# Substitutions at the interface of a nanobody and a bacterial response regulatory domain

The binder covers a largely helical surface of its target, a bacterial response regulatory domain-containing protein. A helix near the N-terminus supplies one side of this surface, helical segments near the C-terminus supply the other, and a few strand and loop residues complete it.

Target sequence: MPYKILLIDDDPFIVEMYVLKFKDEHFTIEVASNGEDGVKKAKSFAPDVILLDVVMPGIDGFQTLELLRKEGNARKIIMLTNLGQKEDVERGMKLGADDYIVKAHFTPSEVVAKVRSVLGIT

Starting nanobody (VHH): EVQLVESGGGLVQPGRSLTLSCAASGFTVSTSILGWYRQAPGKQRELVAAIEGDHLMYADSVKGRFTISRDNAKNSIYLQMNSLRPEDTALYYCARIILSFRGTSVVWGQGTQVTVSS

Predicted complex (target, then binder):
């Protein structure tokens, strides 16, 4: 079975691009456009990795991260966001993220490489 | 000035082919994330093909029929559309996806119409 990715991001251009990219890389991917839907889908889809944006309508990515950790639905959570200040990164890691990726610093191919590293695969 | 100019659209019969071109200026295509989007009447705009470095990506609806390519010397990208179907009828846009600290932004061309009809 392919590894399963849940992408929680409300930016339709980011979502469309990463859906194509992860499918091309032989992952199964589902999308949630807000944190509330993301928490629900984390339970039903049971992803191997969650990619989580911070700036979203409704609950933000830090609040979503807290909820996901309390519910234990995902093994690995990687923040994937434009927020890259030191305090943002520290907050994500303190709340239990396994990694923190600033979108502007990484190409889609590099994000996939980070996901593979977190999963311990090549 | 950053610009994307599409061309090559037209009216074609089902089963035929078209090549769309997108000439870029003000930036270099080889170091950019670029894609082709389409918007059919009454539908949302959708990404159908993208290129990032040497990686080519396609929506399921066009996979095996459409091919995206890049010509660095002409600073252009192309969409070869084979086995066209009426559901491929849409306004096709070339787009550049920019990831920055300020967020994601997209630079759009004006679009080129493809109509597939008997």
């Amino acid at each position: 079975m392919p590894y399963k990715i849940l992408l929680i991001d409300d930016d339709p251009f980011i979502v469309e691009m990463y859906v194509l990219k992860f499918k091309d890389e032989h992952f199964t991917i589902e999308v949630a456009s807000n944190g509330e839907d993301g928490v629900k889908k984390a339970k039903s889809f049971a992803p191997d990795v969650i990619l989580l944006d911070v700036v979203m309508p409704g609950i933000d990515g830090f609040q979503t991260l807290e909820l996901l950790r309390k519910e234990g639905n995902a093994r690995k959570i990687i923040m994937l966001t434009n927020l890259g200040q030191k305090e943002d990164v520290e907050r994500g890691m303190k709340l239990g993220a396994d990694d923190y990726i600033v979108k502007a610093h990484f190409t889609p191919s590099e994000v996939v490489a980070k996901v593979r590293s977190v999963l311990g695969i090549t | 000035e950053v610009q994307l100019v599409e061309s090559g659209g037209g009216l074609v019969q089902p089963g035929r082919s078209l090549t769309l071109s997108c000439a870029a200026s003000g930036f270099t295509v080889s170091t950019s994330i670029l894609g082709w989007y389409r918007q059919a009447p009454g539908k949302q705009r959708e990404l159908v093909a993208a290129i990032e470095g040497d990686h080519l990506m396609y929506a399921d609806s066009v996979k095996g029929r459409f091919t995206i390519s890049r010509d660095n010397a002409k600073n252009s990208i192309y969409l070869q559309m084979n086995s066209l179907r009426p559901e491929d009828t849409a306004l096709y846009y070339c787009a550049r996806i920019i990831l920055s600290f300020r967020g994601t932004s997209v630079v759009w061309g004006q679009g080129t119409q493809v109509t597939v009809s008997s």

Numbering is sequential along each chain and follows no antibody scheme. All structures and outcomes here are computed, and none rests on a binding measurement. Each trial modifies the best design so far, called the working design, and is compared with it.

## The CDR loops across the helical surface

Trial 1 combines p.His55Thr + p.Thr104Ile, and the calculation strongly disfavors the pair. In the starting binder, His55 of CDR2 hydrogen-bonds to target Ser109, while Thr104 of CDR3 hydrogen-bonds to target Asp11 and rests against Asp11 and Ile14. Isoleucine has no hydroxyl, and threonine has less reach than histidine, so both bonds may be at risk. The variant cannot be placed reliably, and the two effects cannot be separated.

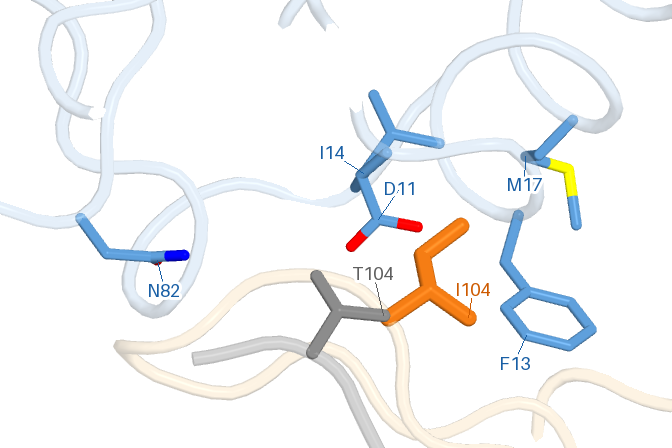
The p.Thr104Ile site is shown with the old side chain in gray, the new one in orange, and target Asp11, Phe13, Ile14, Met17 and Asn82 in blue. Throughout, dashed lines are the polar contacts of just the one model drawn; some don't hold up in repeat predictions, and the text doesn't count them.

In trial 2, p.Ile33Arg + p.Gly103Leu is also strongly disfavored. Binder Ile33 of CDR1 lies against target Pro108, and Gly103 of CDR3 grazes target Asn82. A long, charged arginine plausibly suits the nonpolar proline ring poorly, but with paired substitutions and no dependable model of the complex, this remains an inference.

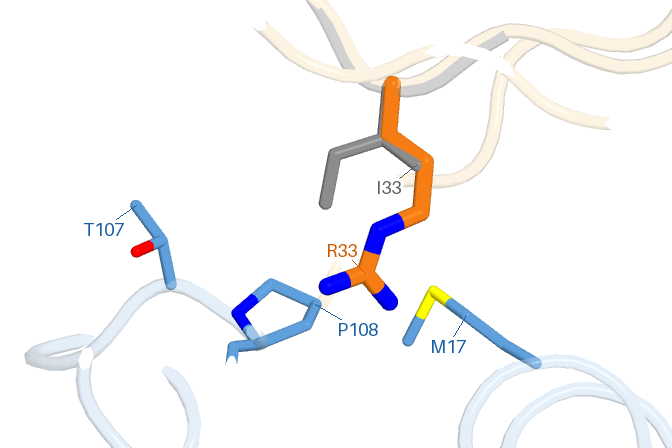
The p.Ile33Arg substitution is overlaid on the earlier design's pose, beside target Met17, Thr107 and Pro108.

Trial 3 introduces p.Ile97Phe + p.Leu99Phe, which the calculation strongly favors. Both original CDR3 side chains only skim the target, whereas Phe97 packs against target Met17 and Phe99 against target Tyr18. Elsewhere, binder Tyr37 gains a hydrogen bond to the backbone of target Phe13, and binder Leu47 and Thr104 reach target Met17 and Lys103, respectively. Binder Val106 loses contact with Phe13. The larger rings probably fill space left open over a hydrophobic patch, although neither can be credited alone. Both enter the working design.

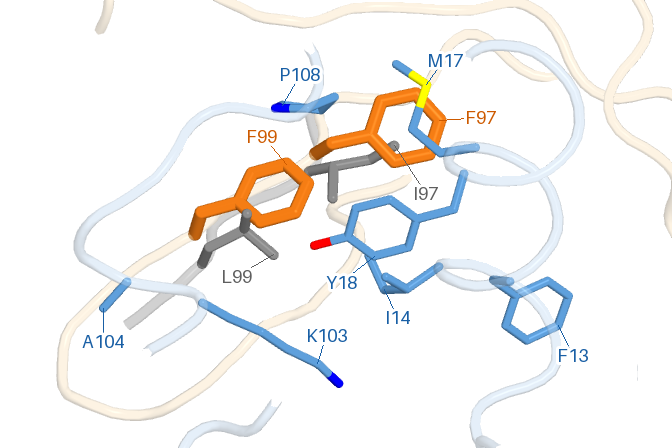
The p.Ile97Phe + p.Leu99Phe pair appears with target residues including Ile14, Met17, Tyr18 and Lys103.

The calculation is indifferent to p.Ile33Val in trial 4. Valine is one carbon smaller than isoleucine but keeps the CDR1 contact with target Pro108, which suggests that the extra carbon contributes little here. The working design retains Ile33.

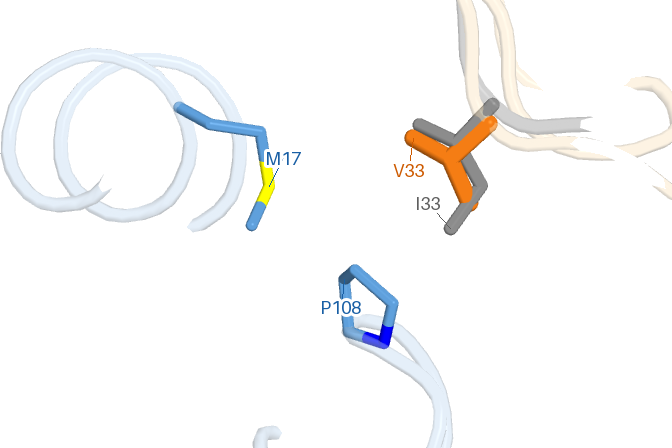
The p.Ile33Val site is drawn with target Met17 and Pro108.

Trial 5 tests p.Gly103Leu alone, and it is neither favored nor disfavored. Like glycine, leucine only brushes target Asn82, and a new contact between binder Met57 and target Met17 brings no evident benefit. Gly103 stays. This result points toward Arg33 as the difficulty in trial 2, although CDR3 has changed in the meantime.

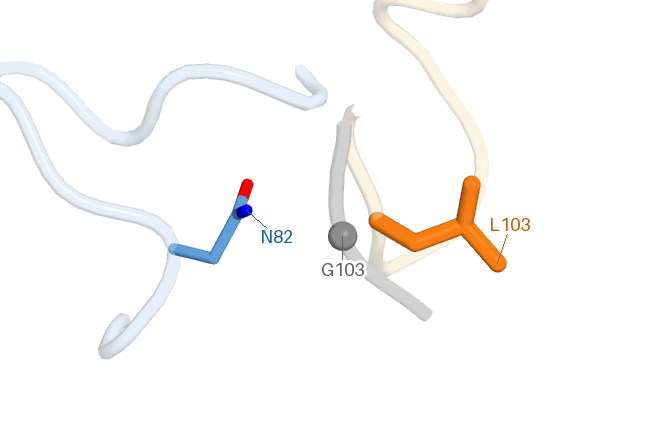
The p.Gly103Leu site is shown beside target Asn82.

## CDR3 near target Ile14, Asn82 and Lys103

In trial 6, p.Thr104Asp is favored by the calculation. Binder Thr104 at this stage rests against target Ile14 and Lys103. Aspartate preserves these contacts and adds a salt bridge to Lys103 and a hydrogen bond to target Asn82. It also brings a negative charge close to target Asp9 and Asp11, but the new polar interactions appear to outweigh that repulsion. Asp104 is carried forward.

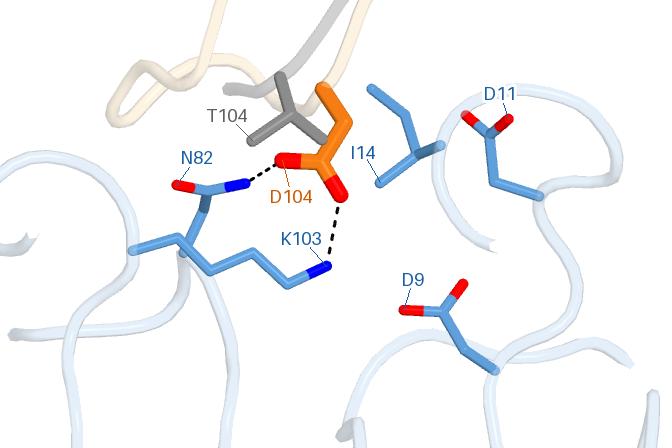
The p.Thr104Asp site appears among target Asp9, Asp11, Ile14, Asn82 and Lys103.

Trial 7, p.Ser100Gly + p.Val106Ile, comes out about level with the working design. Binder position 100 has only marginal contact with target Asn82 and Ala104, whether it holds serine or glycine. At position 106, the longer isoleucine keeps the contact with target Ile14 and extends to Phe13. The added packing yields no net advantage for the pair, and neither substitution is kept.

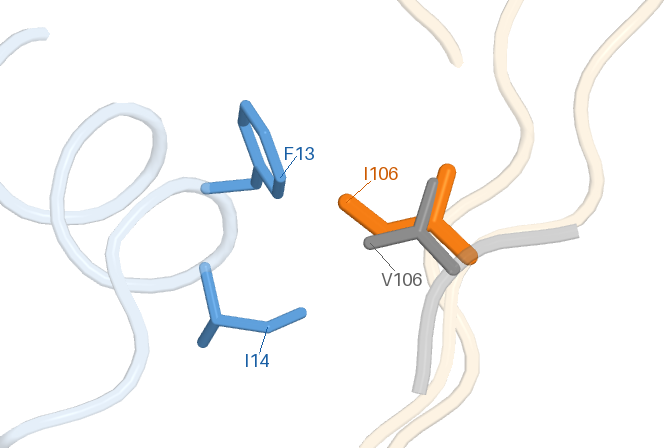
The p.Val106Ile site is drawn with target Phe13 and Ile14.

With p.Ser105Met in trial 8, the calculation again shows no preference. Both side chains scarcely reach target Ile14, so methionine apparently finds no surface against which to bury its hydrophobic length. Ser105 remains.

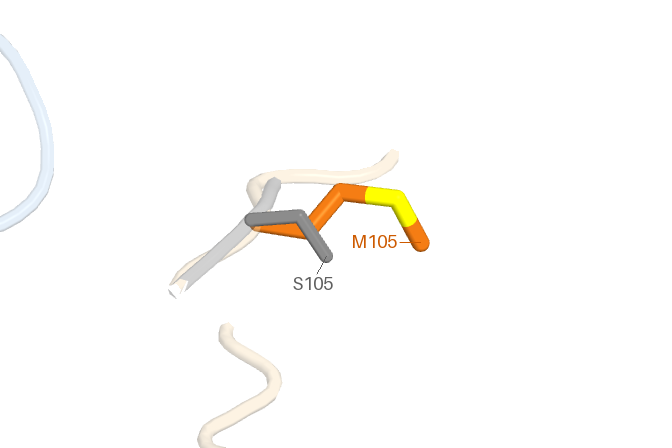
The p.Ser105Met site is shown with no target residue near enough to be drawn.

## The Pro108 region of the target and the flanks of CDR3

Trial 9 pairs p.Glu52Tyr + p.Asp104Ala and is strongly disfavored. Binder Glu52 of CDR2 forms a salt bridge with target Lys21, hydrogen-bonds to Thr107 and Ser109, including the Ser109 backbone, and lies against Pro108 and Ser109. Tyrosine replaces its carboxylate with a bulky neutral ring, while alanine removes the group that links binder position 104 to target Asn82 and Lys103. Either loss could contribute, and the variant has no reliable predicted placement.

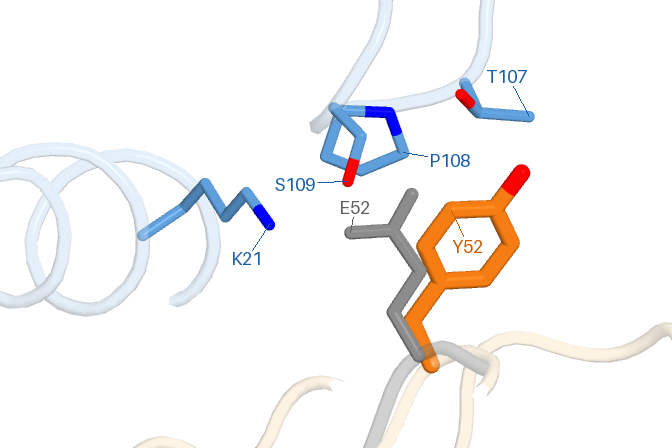
The p.Glu52Tyr substitution is superimposed on the earlier design's pose, with target Lys21, Thr107, Pro108 and Ser109.

The calculation likewise disfavors p.Glu52Tyr + p.Tyr58Ile by a wide margin in trial 10. The arrangement of the complex is again uncertain, this time with Asp104 intact. Binder Tyr58 of CDR2 only grazes target Leu20 in the working design, so loss of the Glu52 network is the simpler explanation. A role for Tyr58 in supporting the loop is not excluded.

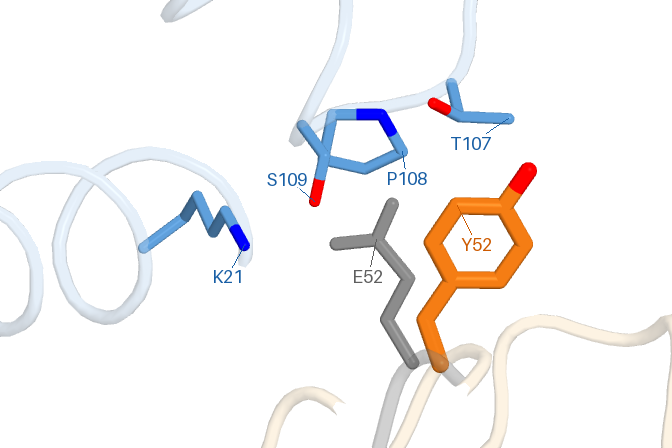
Target Lys21, Thr107, Pro108 and Ser109 are drawn around p.Glu52Tyr, with this variant laid onto the earlier design's pose.

Trial 11 repeats p.Ile33Val, and this time the calculation favors it. Valine maintains the contact with target Pro108 and now also packs against target Met17. The only sequence difference from trial 4 is Asp104, which may seat the binder so that the smaller side chain fits better. A substitution that is neutral in one background can thus be useful in another. Val33 joins the working design.

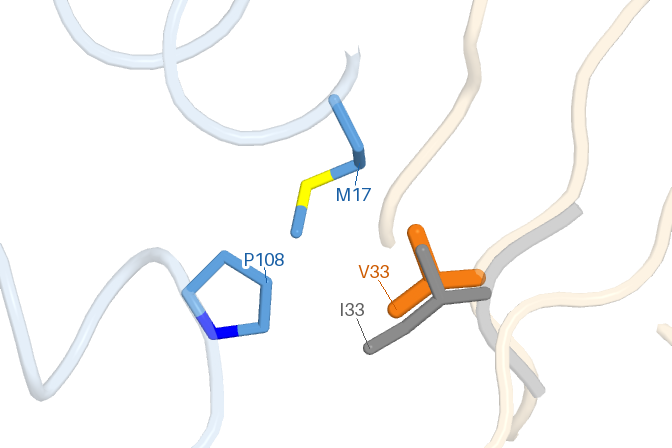
The p.Ile33Val substitution appears beside target Met17 and Pro108.

In trial 12, p.Phe101Trp + p.Gly103Leu is disfavored. Binder Phe101 lies against target Val102, Ala104 and His105, whereas tryptophan gives up this packing and only brushes Asn82. Leu103 makes no consistent target contact, and binder Val106 loses its contact with target Ile14. Because p.Gly103Leu alone is neutral in an earlier background, a poor fit of the larger indole ring is the likelier cause. Neither substitution is retained.

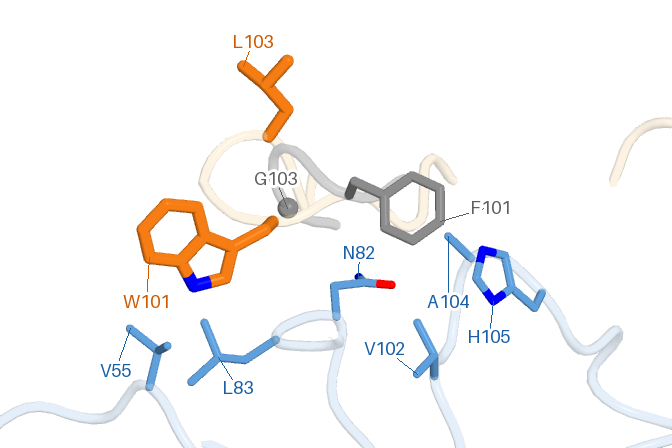
The p.Phe101Trp + p.Gly103Leu pair is shown with target Val55, Asn82, Leu83, Val102, Ala104 and His105.

Trial 13 makes p.Ile98Trp + p.Ser105Val, a combination that the calculation strongly disfavors. Both original CDR3 residues make only glancing contact with target Ile14, and no trustworthy complex emerges for the variant. The contacts do not explain so large an effect, although the new side chains might distort the loop.

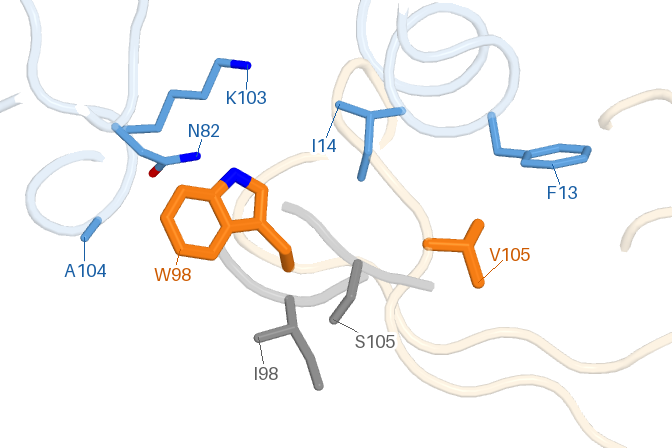
The p.Ile98Trp + p.Ser105Val pair is overlaid on the earlier design's pose, with target Phe13, Ile14, Asn82, Lys103 and Ala104.

## CDR2 around target Lys21

On its own, p.Glu52Asn is strongly disfavored in trial 14. Asparagine can form hydrogen bonds, but it is shorter than glutamate and lacks the charge needed for a salt bridge with target Lys21. The variant cannot be positioned with confidence. This trial isolates binder position 52 and, together with the tyrosine variants, suggests that linking target Lys21 to Thr107 and Ser109 depends on the charge or reach of glutamate, or both.

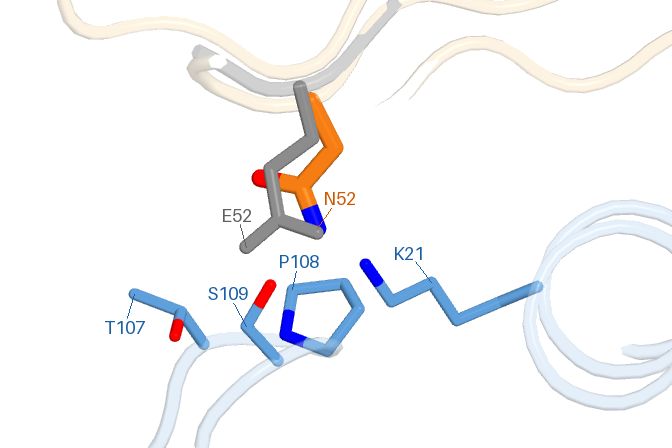
The p.Glu52Asn substitution is laid onto the earlier design's pose, near target Lys21, Thr107, Pro108 and Ser109.

The calculation disfavors p.His55Tyr in trial 15. In the working design, binder His55 has only light contact with target Lys21, Glu25 and Ser109. Tyrosine stays marginally in touch with Lys21 and Ser109 but not Glu25. Histidine may suit this polar edge better, although such faint contacts give no firm explanation. His55 is kept.

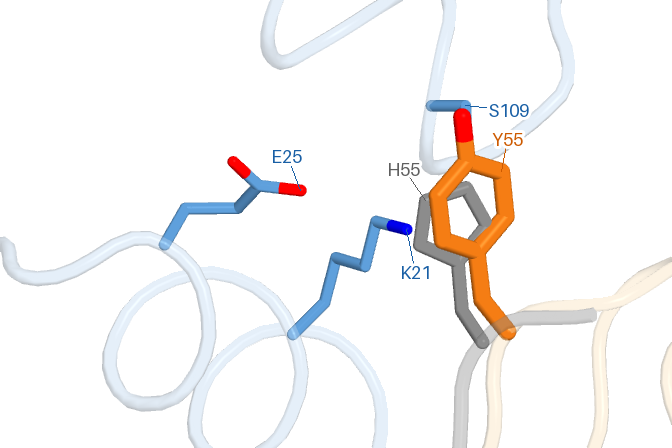
The p.His55Tyr site is drawn with target Lys21, Glu25 and Ser109.

Trial 16, p.Met57Val, is also disfavored. Either residue rests against target Leu20, Lys21 and Asp24, and the variant even adds packing of binder Glu52 against target Lys21 and of binder Phe99 against target Pro108. The contacts therefore do not account for the outcome. Flexible methionine may follow the helix surface more closely than short, branched valine, and Met57 stays.

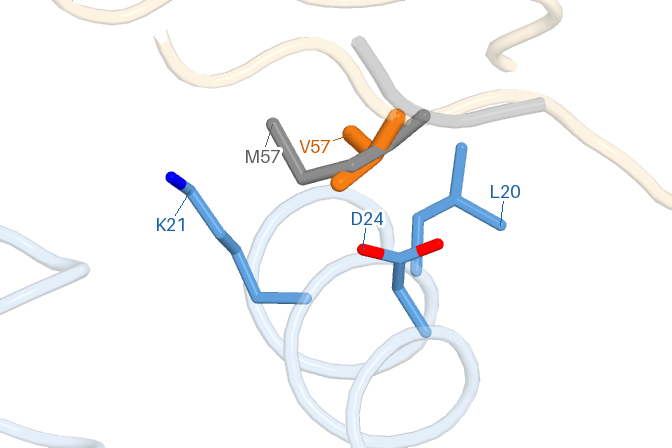
The p.Met57Val site appears with target Leu20, Lys21 and Asp24.

## The interface as a whole

The best design overall is that of trial 11, carrying p.Ile33Val + p.Ile97Phe + p.Leu99Phe + p.Thr104Asp. The calculation strongly favors it over the starting nanobody and predicts its interface with confidence.

Final sequence: EVQLVESGGGLVQPGRSLTLSCAASGFTVSTSVLGWYRQAPGKQRELVAAIEGDHLMYADSVKGRFTISRDNAKNSIYLQMNSLRPEDTALYYCARFIFSFRGDSVVWGQGTQVTVSS

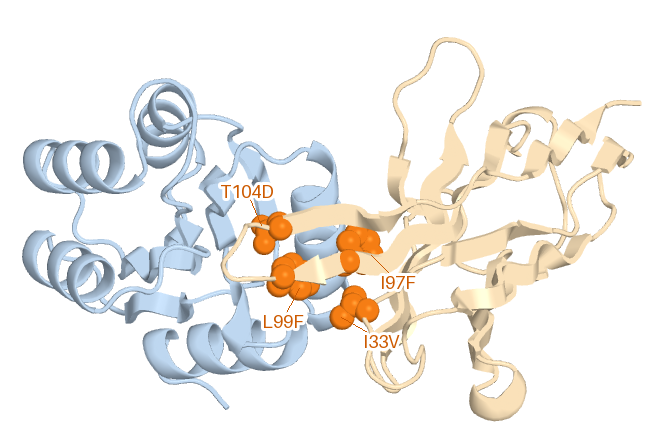
The final complex is shown with the target in pale blue, the binder in pale orange, and the side chains that differ from the start as orange spheres.

The predictions favor a binder that covers the hydrophobic face of the target's N-terminal helix with aromatic and aliphatic side chains. Binder Phe97 and Phe99, tested only together, cover target Ile14, Met17 and Tyr18 between them, and a small nonpolar Val33 meets target Met17 and Pro108. Framework residues, untested by substitution, complete this cover: Tyr37, Arg45 and Trp108 contact target Phe13, while Leu47 lies against target Glu16, Met17 and Leu20.

Around this center, the predictions favor acidic side chains paired with the target's lysines. Binder Glu52 engages target Lys21, Thr107 and Ser109, and binder Asp104 engages target Lys103 and Asn82. They also favor retaining binder His55, Met57 and probably Phe101. The changes to avoid are replacement of Glu52 and, on the weaker evidence of paired substitutions, arginine at position 33 or tryptophan at 98 or 101. Added hydrophobic bulk at binder positions 103 and 105, which hardly reach the target, offers no predicted gain in binding.